# Nanobody variants against a viral Rep endonuclease

The target is the endonuclease domain of the replication-associated protein (Rep) of Bean golden yellow mosaic virus.

Target sequence: RVQSKNYFLTYPRCTIPKEEALSQLQKIHTTTNKKFIKVCEERHDNGEPHLHALIQFEGKFICTNKRLFDLVSTTRSAHFHPNIQGAKSSSDVKEYIDKDGVTIEWGQF

Starting nanobody, numbered sequentially: QLQLVESGGGLVQAGGSMRLSCAASRNVVSYAMGWHRQAPGKQRELVAKIRPGSTYYADSVKGRFTISRDNTKNTVYLQMNSLKVEDTAVYYCAAFDFDEMSLYWGQGTQVTVSS

All structures and binding outcomes here are computed predictions, not measurements.

## CDR2 and CDR3

How do the binder replacements S54->V in CDR2 and M101->W in CDR3 compare with the starting reference? The design ranks lower. V54 touches target E42 and H44 but loses serine's hydrogen bonds to E42 and D45. W101 keeps methionine's contacts with target F8, A87 and V93 and adds Q85 and K88, while binder F98 loses its backbone bond to Q85. The lost bonds may outweigh the added contact, though neither replacement is isolated.

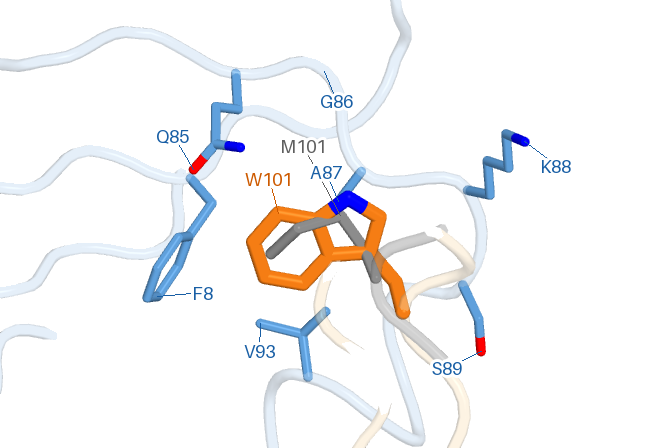
M101->W, with the old side chain gray, the new one orange, and target residues including F8, A87 and V93 blue. Each close-up shows one of several predicted models, with close polar atoms joined by dashes; a bond that most other predictions lack is treated as absent in the text.

What follows from G53->A in CDR2 with F96->L in CDR3? The design is far less likely to bind, by the model, and has no reliable placement. In the reference, G53 makes a backbone hydrogen bond with target D45, and F96 lies against the target helix at D92, V93 and Y96. Leucine may cover that helix less well than an aromatic ring, but either replacement could be responsible.

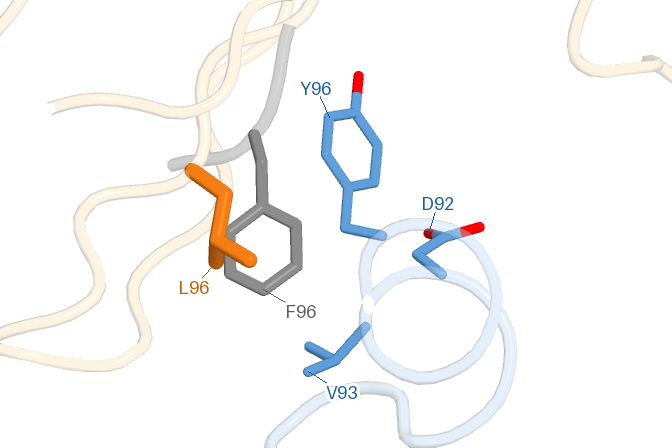
F96->L beside target D92, V93 and Y96.

What about K49->R in CDR2 with L103->H in CDR3? This is a better predicted binder and becomes the reference. R49, like lysine, touches target Y96 and bonds to its backbone, close to the positive K99. H103 keeps leucine's contacts with target D92 and E95, reaches Y96, and adds a side-chain hydrogen bond to D92. A polar ring plausibly suits this acidic stretch, although arginine may contribute too.

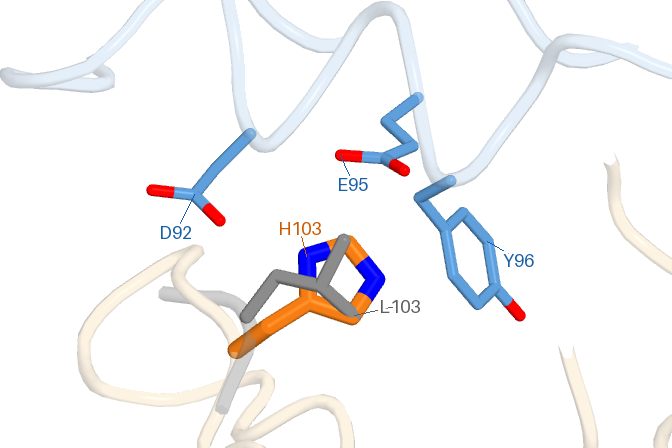
L103->H beside target D92, E95 and Y96.

## The target helix and neighboring charges

How does Y56->R in CDR2 fare? It scores below the reference. Tyrosine rests against target K99 and bonds to the backbone of D100. Arginine keeps that bond and forms a salt bridge with target E42, but leaves K99. Other salt bridges appear, yet binder R44 loses its own to target E95, and binder R51 its bond to H44. The new charge pairs apparently do not repay the rearrangement.

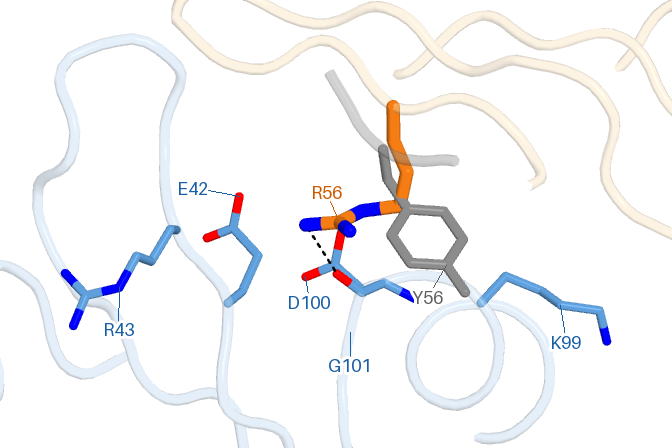
Y56->R beside target E42, K99 and D100.

What happens when the binder takes R49->W and H103->F together? The design ranks far lower, with no dependable predicted complex. Phenylalanine cannot make histidine's side-chain bond to target D92, and tryptophan may be too bulky for arginine's place beside Y96. Both explanations are inferences from the reference.

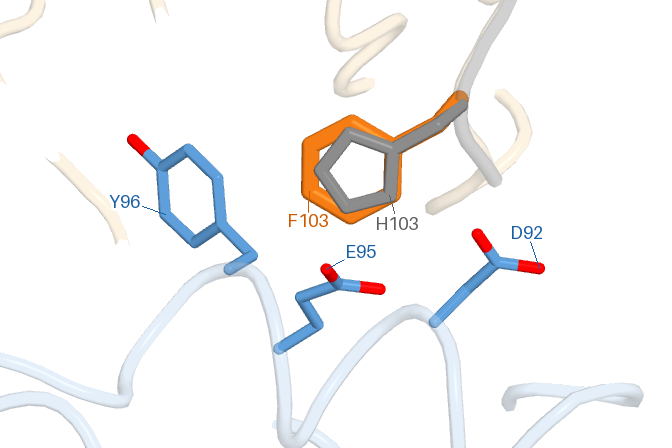
H103->F laid onto the reference pose, beside target D92, E95 and Y96.

And R49->A with M101->Q? This is a much poorer predicted binder, and its position on the target is uncertain. Alanine removes most of the side chain that meets target Y96. Glutamine brings a polar amide to the nonpolar target patch of F8, A87 and V93, where methionine sits. Either could be costly.

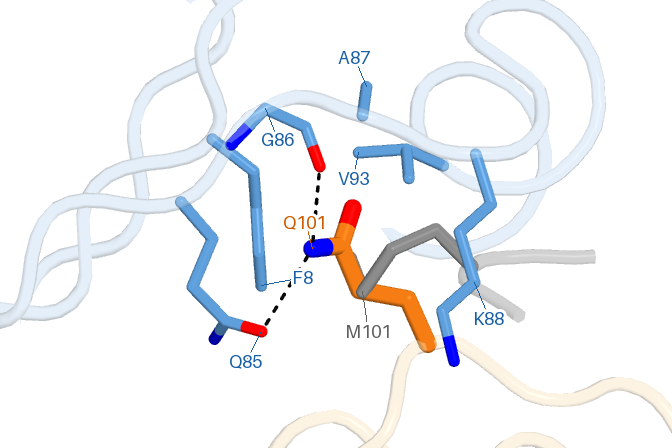
M101->Q beside target F8, A87 and V93.

Where does Y56->D with F96->V rank? It ranks far below the reference, and no binding arrangement emerges clearly. Both replacements remove binder rings, one from target K99 and the other from D92 and Y96. Aspartate might also repel target D100, but these effects cannot be separated.

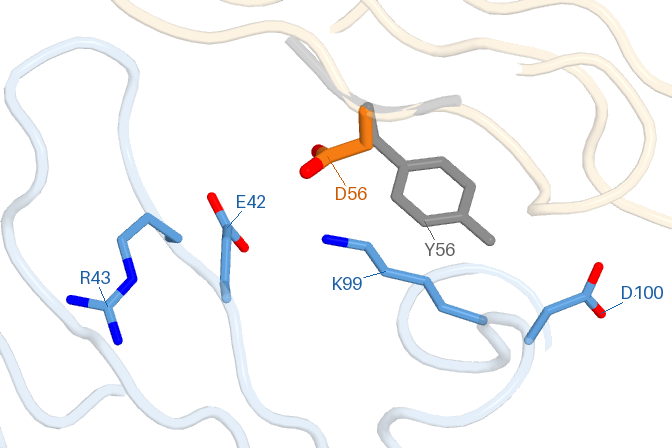
Y56->D laid onto the reference pose, beside target E42, K99 and D100.

## CDR2 and target residues E42 to D45

What does R51->N do alone? It is predicted to destabilize the complex. Binder R51 forms a salt bridge with target E42 and hydrogen bonds with H44 and Y96. The shorter, neutral asparagine keeps only the Y96 bond, suggesting that reach and positive charge matter here.

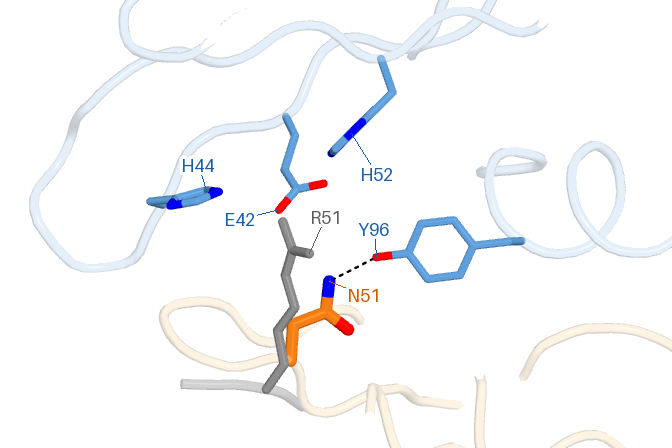
R51->N beside target E42, H44, H52 and Y96.

How does the same loop respond to G53->Y with S54->K? The design scores far below the reference. Y53 keeps the backbone bond to target D45 and touches H44, while K54 trades serine's hydrogen bond to E42 for salt bridges with E42 and D100. Elsewhere, binder A32 loses contact with target Y96, R49 its bond to that residue, and R44 its bridge to E95. The local gains seem to disturb the fit against the helix.

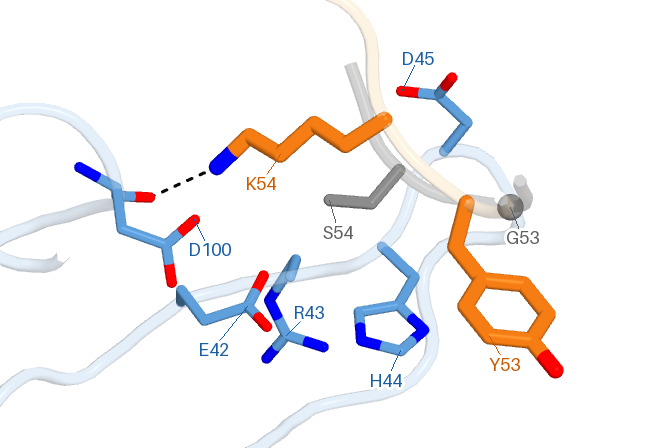
S54->K and G53->Y beside target E42, H44, D45 and D100.

## The patch around target F8

What is the effect of M101->L in CDR3? The design ranks higher and becomes the reference. Leucine keeps methionine's contacts with target F8, A87 and V93 and adds Q85. A less flexible hydrophobic side chain may fit this patch better, even though binder R51 loses its bond to target H44 and F96 its contact with D92.

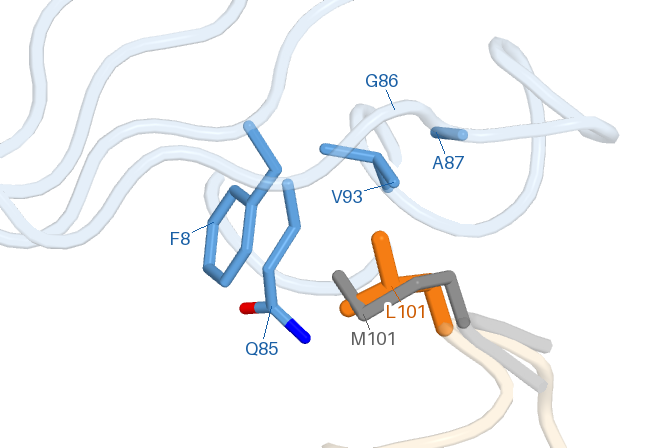
M101->L beside target F8, Q85, A87 and V93.

How does the isomeric replacement L101->I compare? It is a far poorer predicted binder. Isoleucine still meets target F8, Q85 and A87 but misses V93, and binder S102 parts from target D92. Branching nearer the backbone probably alters the fit, although these modest contact changes hardly explain so large a drop.

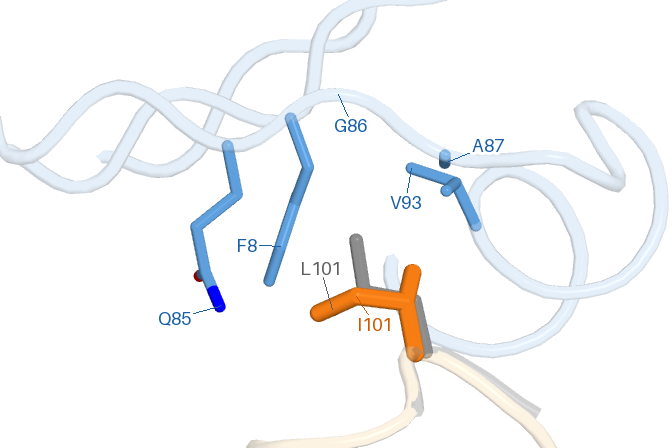
L101->I beside target F8, Q85, A87 and V93.

## Around target Y96

What does R49->L do by itself? The nanobody is much less likely to bind, by the model, which cannot place it reliably. Leucine removes arginine's charge near target K99, but also its hydrogen bond to Y96. A purely aliphatic side chain may be ill suited to these partly polar surroundings.

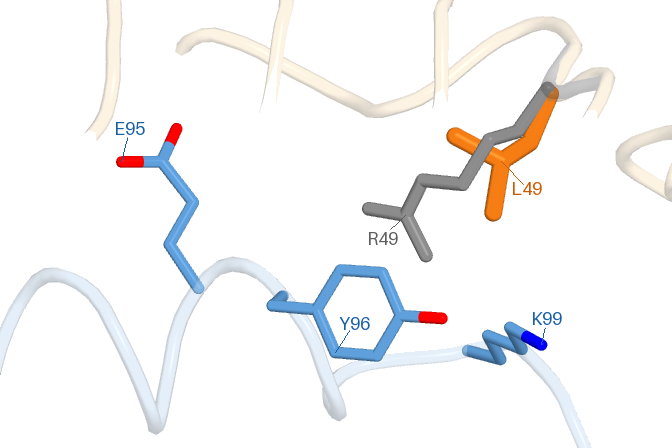
R49->L laid onto the reference pose, beside target E95, Y96 and K99.

What about R49->K with P52->L, both in CDR2? The design ranks lower. Lysine preserves arginine's interactions with target Y96. Proline has no consistent target contact, and leucine only grazes H44 and D45. However, hydrogen bonds disappear between binder R51, G53 and S54 and target Y96, D45 and E42, respectively. Proline may hold the loop in shape, though its role is not isolated.

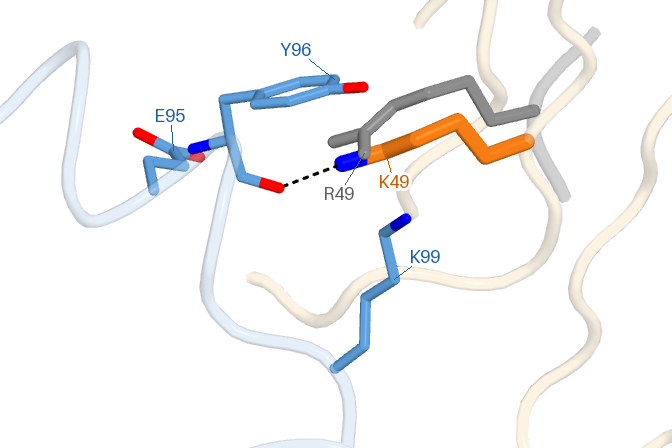
R49->K beside target E95, Y96 and K99.

How does R49->H with G53->V fare? It scores above the reference and takes its place. H49 stays against target Y96, giving up the hydrogen bond but also arginine's positive charge near K99, so that bond appears dispensable. V53 keeps the backbone bond to target D45 and adds contact with H44, and binder framework D59 gains a backbone bond to target D100. Reduced repulsion and added contact may both help.

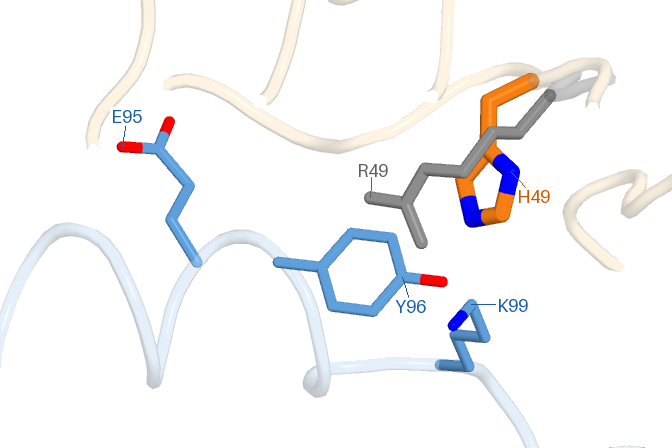
R49->H beside target E95, Y96 and K99.

What follows from F96->M in CDR3? The design ranks far lower and has no trustworthy bound structure. In the reference, binder F96 rests against target Y96. Methionine is also hydrophobic, so this single replacement suggests that the ring's flat, rigid shape matters.

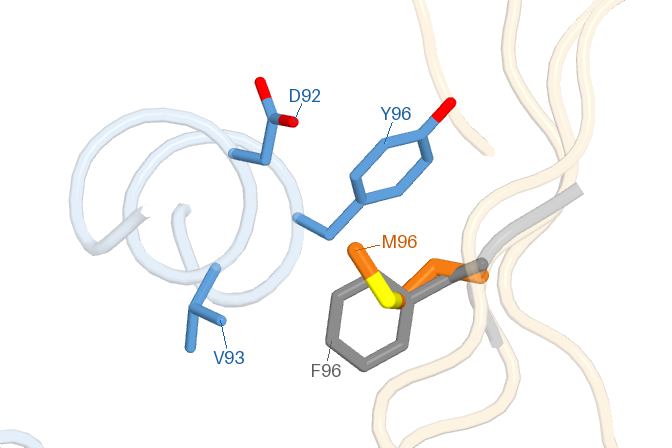
F96->M beside target D92, V93 and Y96.

What do A32->P in CDR1 and D99->I in CDR3 do together? They are predicted to destabilize the complex greatly. Their own contacts explain little: proline meets target Y96 as alanine does, and isoleucine, like aspartate, only brushes Q85. In CDR2, however, V53 loses target H44 and D45, and S54 its bond to E42. Either replacement may shift the loops indirectly.

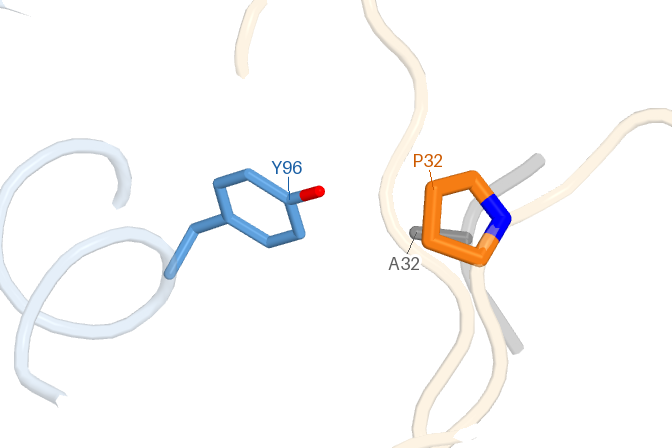
A32->P beside target Y96.

## The whole interface

The best design carries K49->H, G53->V, M101->L and L103->H relative to the start. It is a far better predicted binder, with a confidently modelled interface.

Its sequence: QLQLVESGGGLVQAGGSMRLSCAASRNVVSYAMGWHRQAPGKQRELVAHIRPVSTYYADSVKGRFTISRDNTKNTVYLQMNSLKVEDTAVYYCAAFDFDELSHYWGQGTQVTVSS

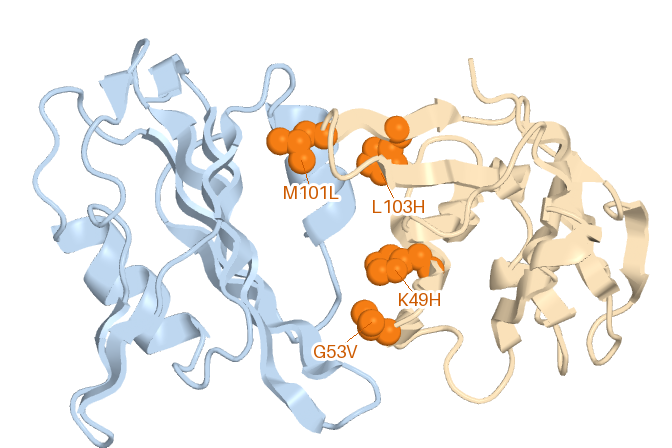
The final complex, with the target pale blue, the binder pale orange, and side chains that differ from the start as orange spheres.

The predictions favor a binder that surrounds target Y96 with rings, namely H49, F96, F98 and H103, alongside the small A32. H103 also bonds to target D92, and framework R44 pairs with E95. For the target patch at F8, A87 and V93, leucine at binder position 101 leads the side chains tried.

In CDR2, the predictions favor the long, positive R51 and the small, polar S54 facing target E42, a backbone bond from V53 to D45, and the aromatic Y56 against K99.

They disfavor leucine at binder position 49, isoleucine at 101 and loss of the ring at 96. Paired replacements also suggest caution about removing proline at 52 or adding it at 32. Extra salt bridges are not favored where they come at the expense of existing contacts with the target helix.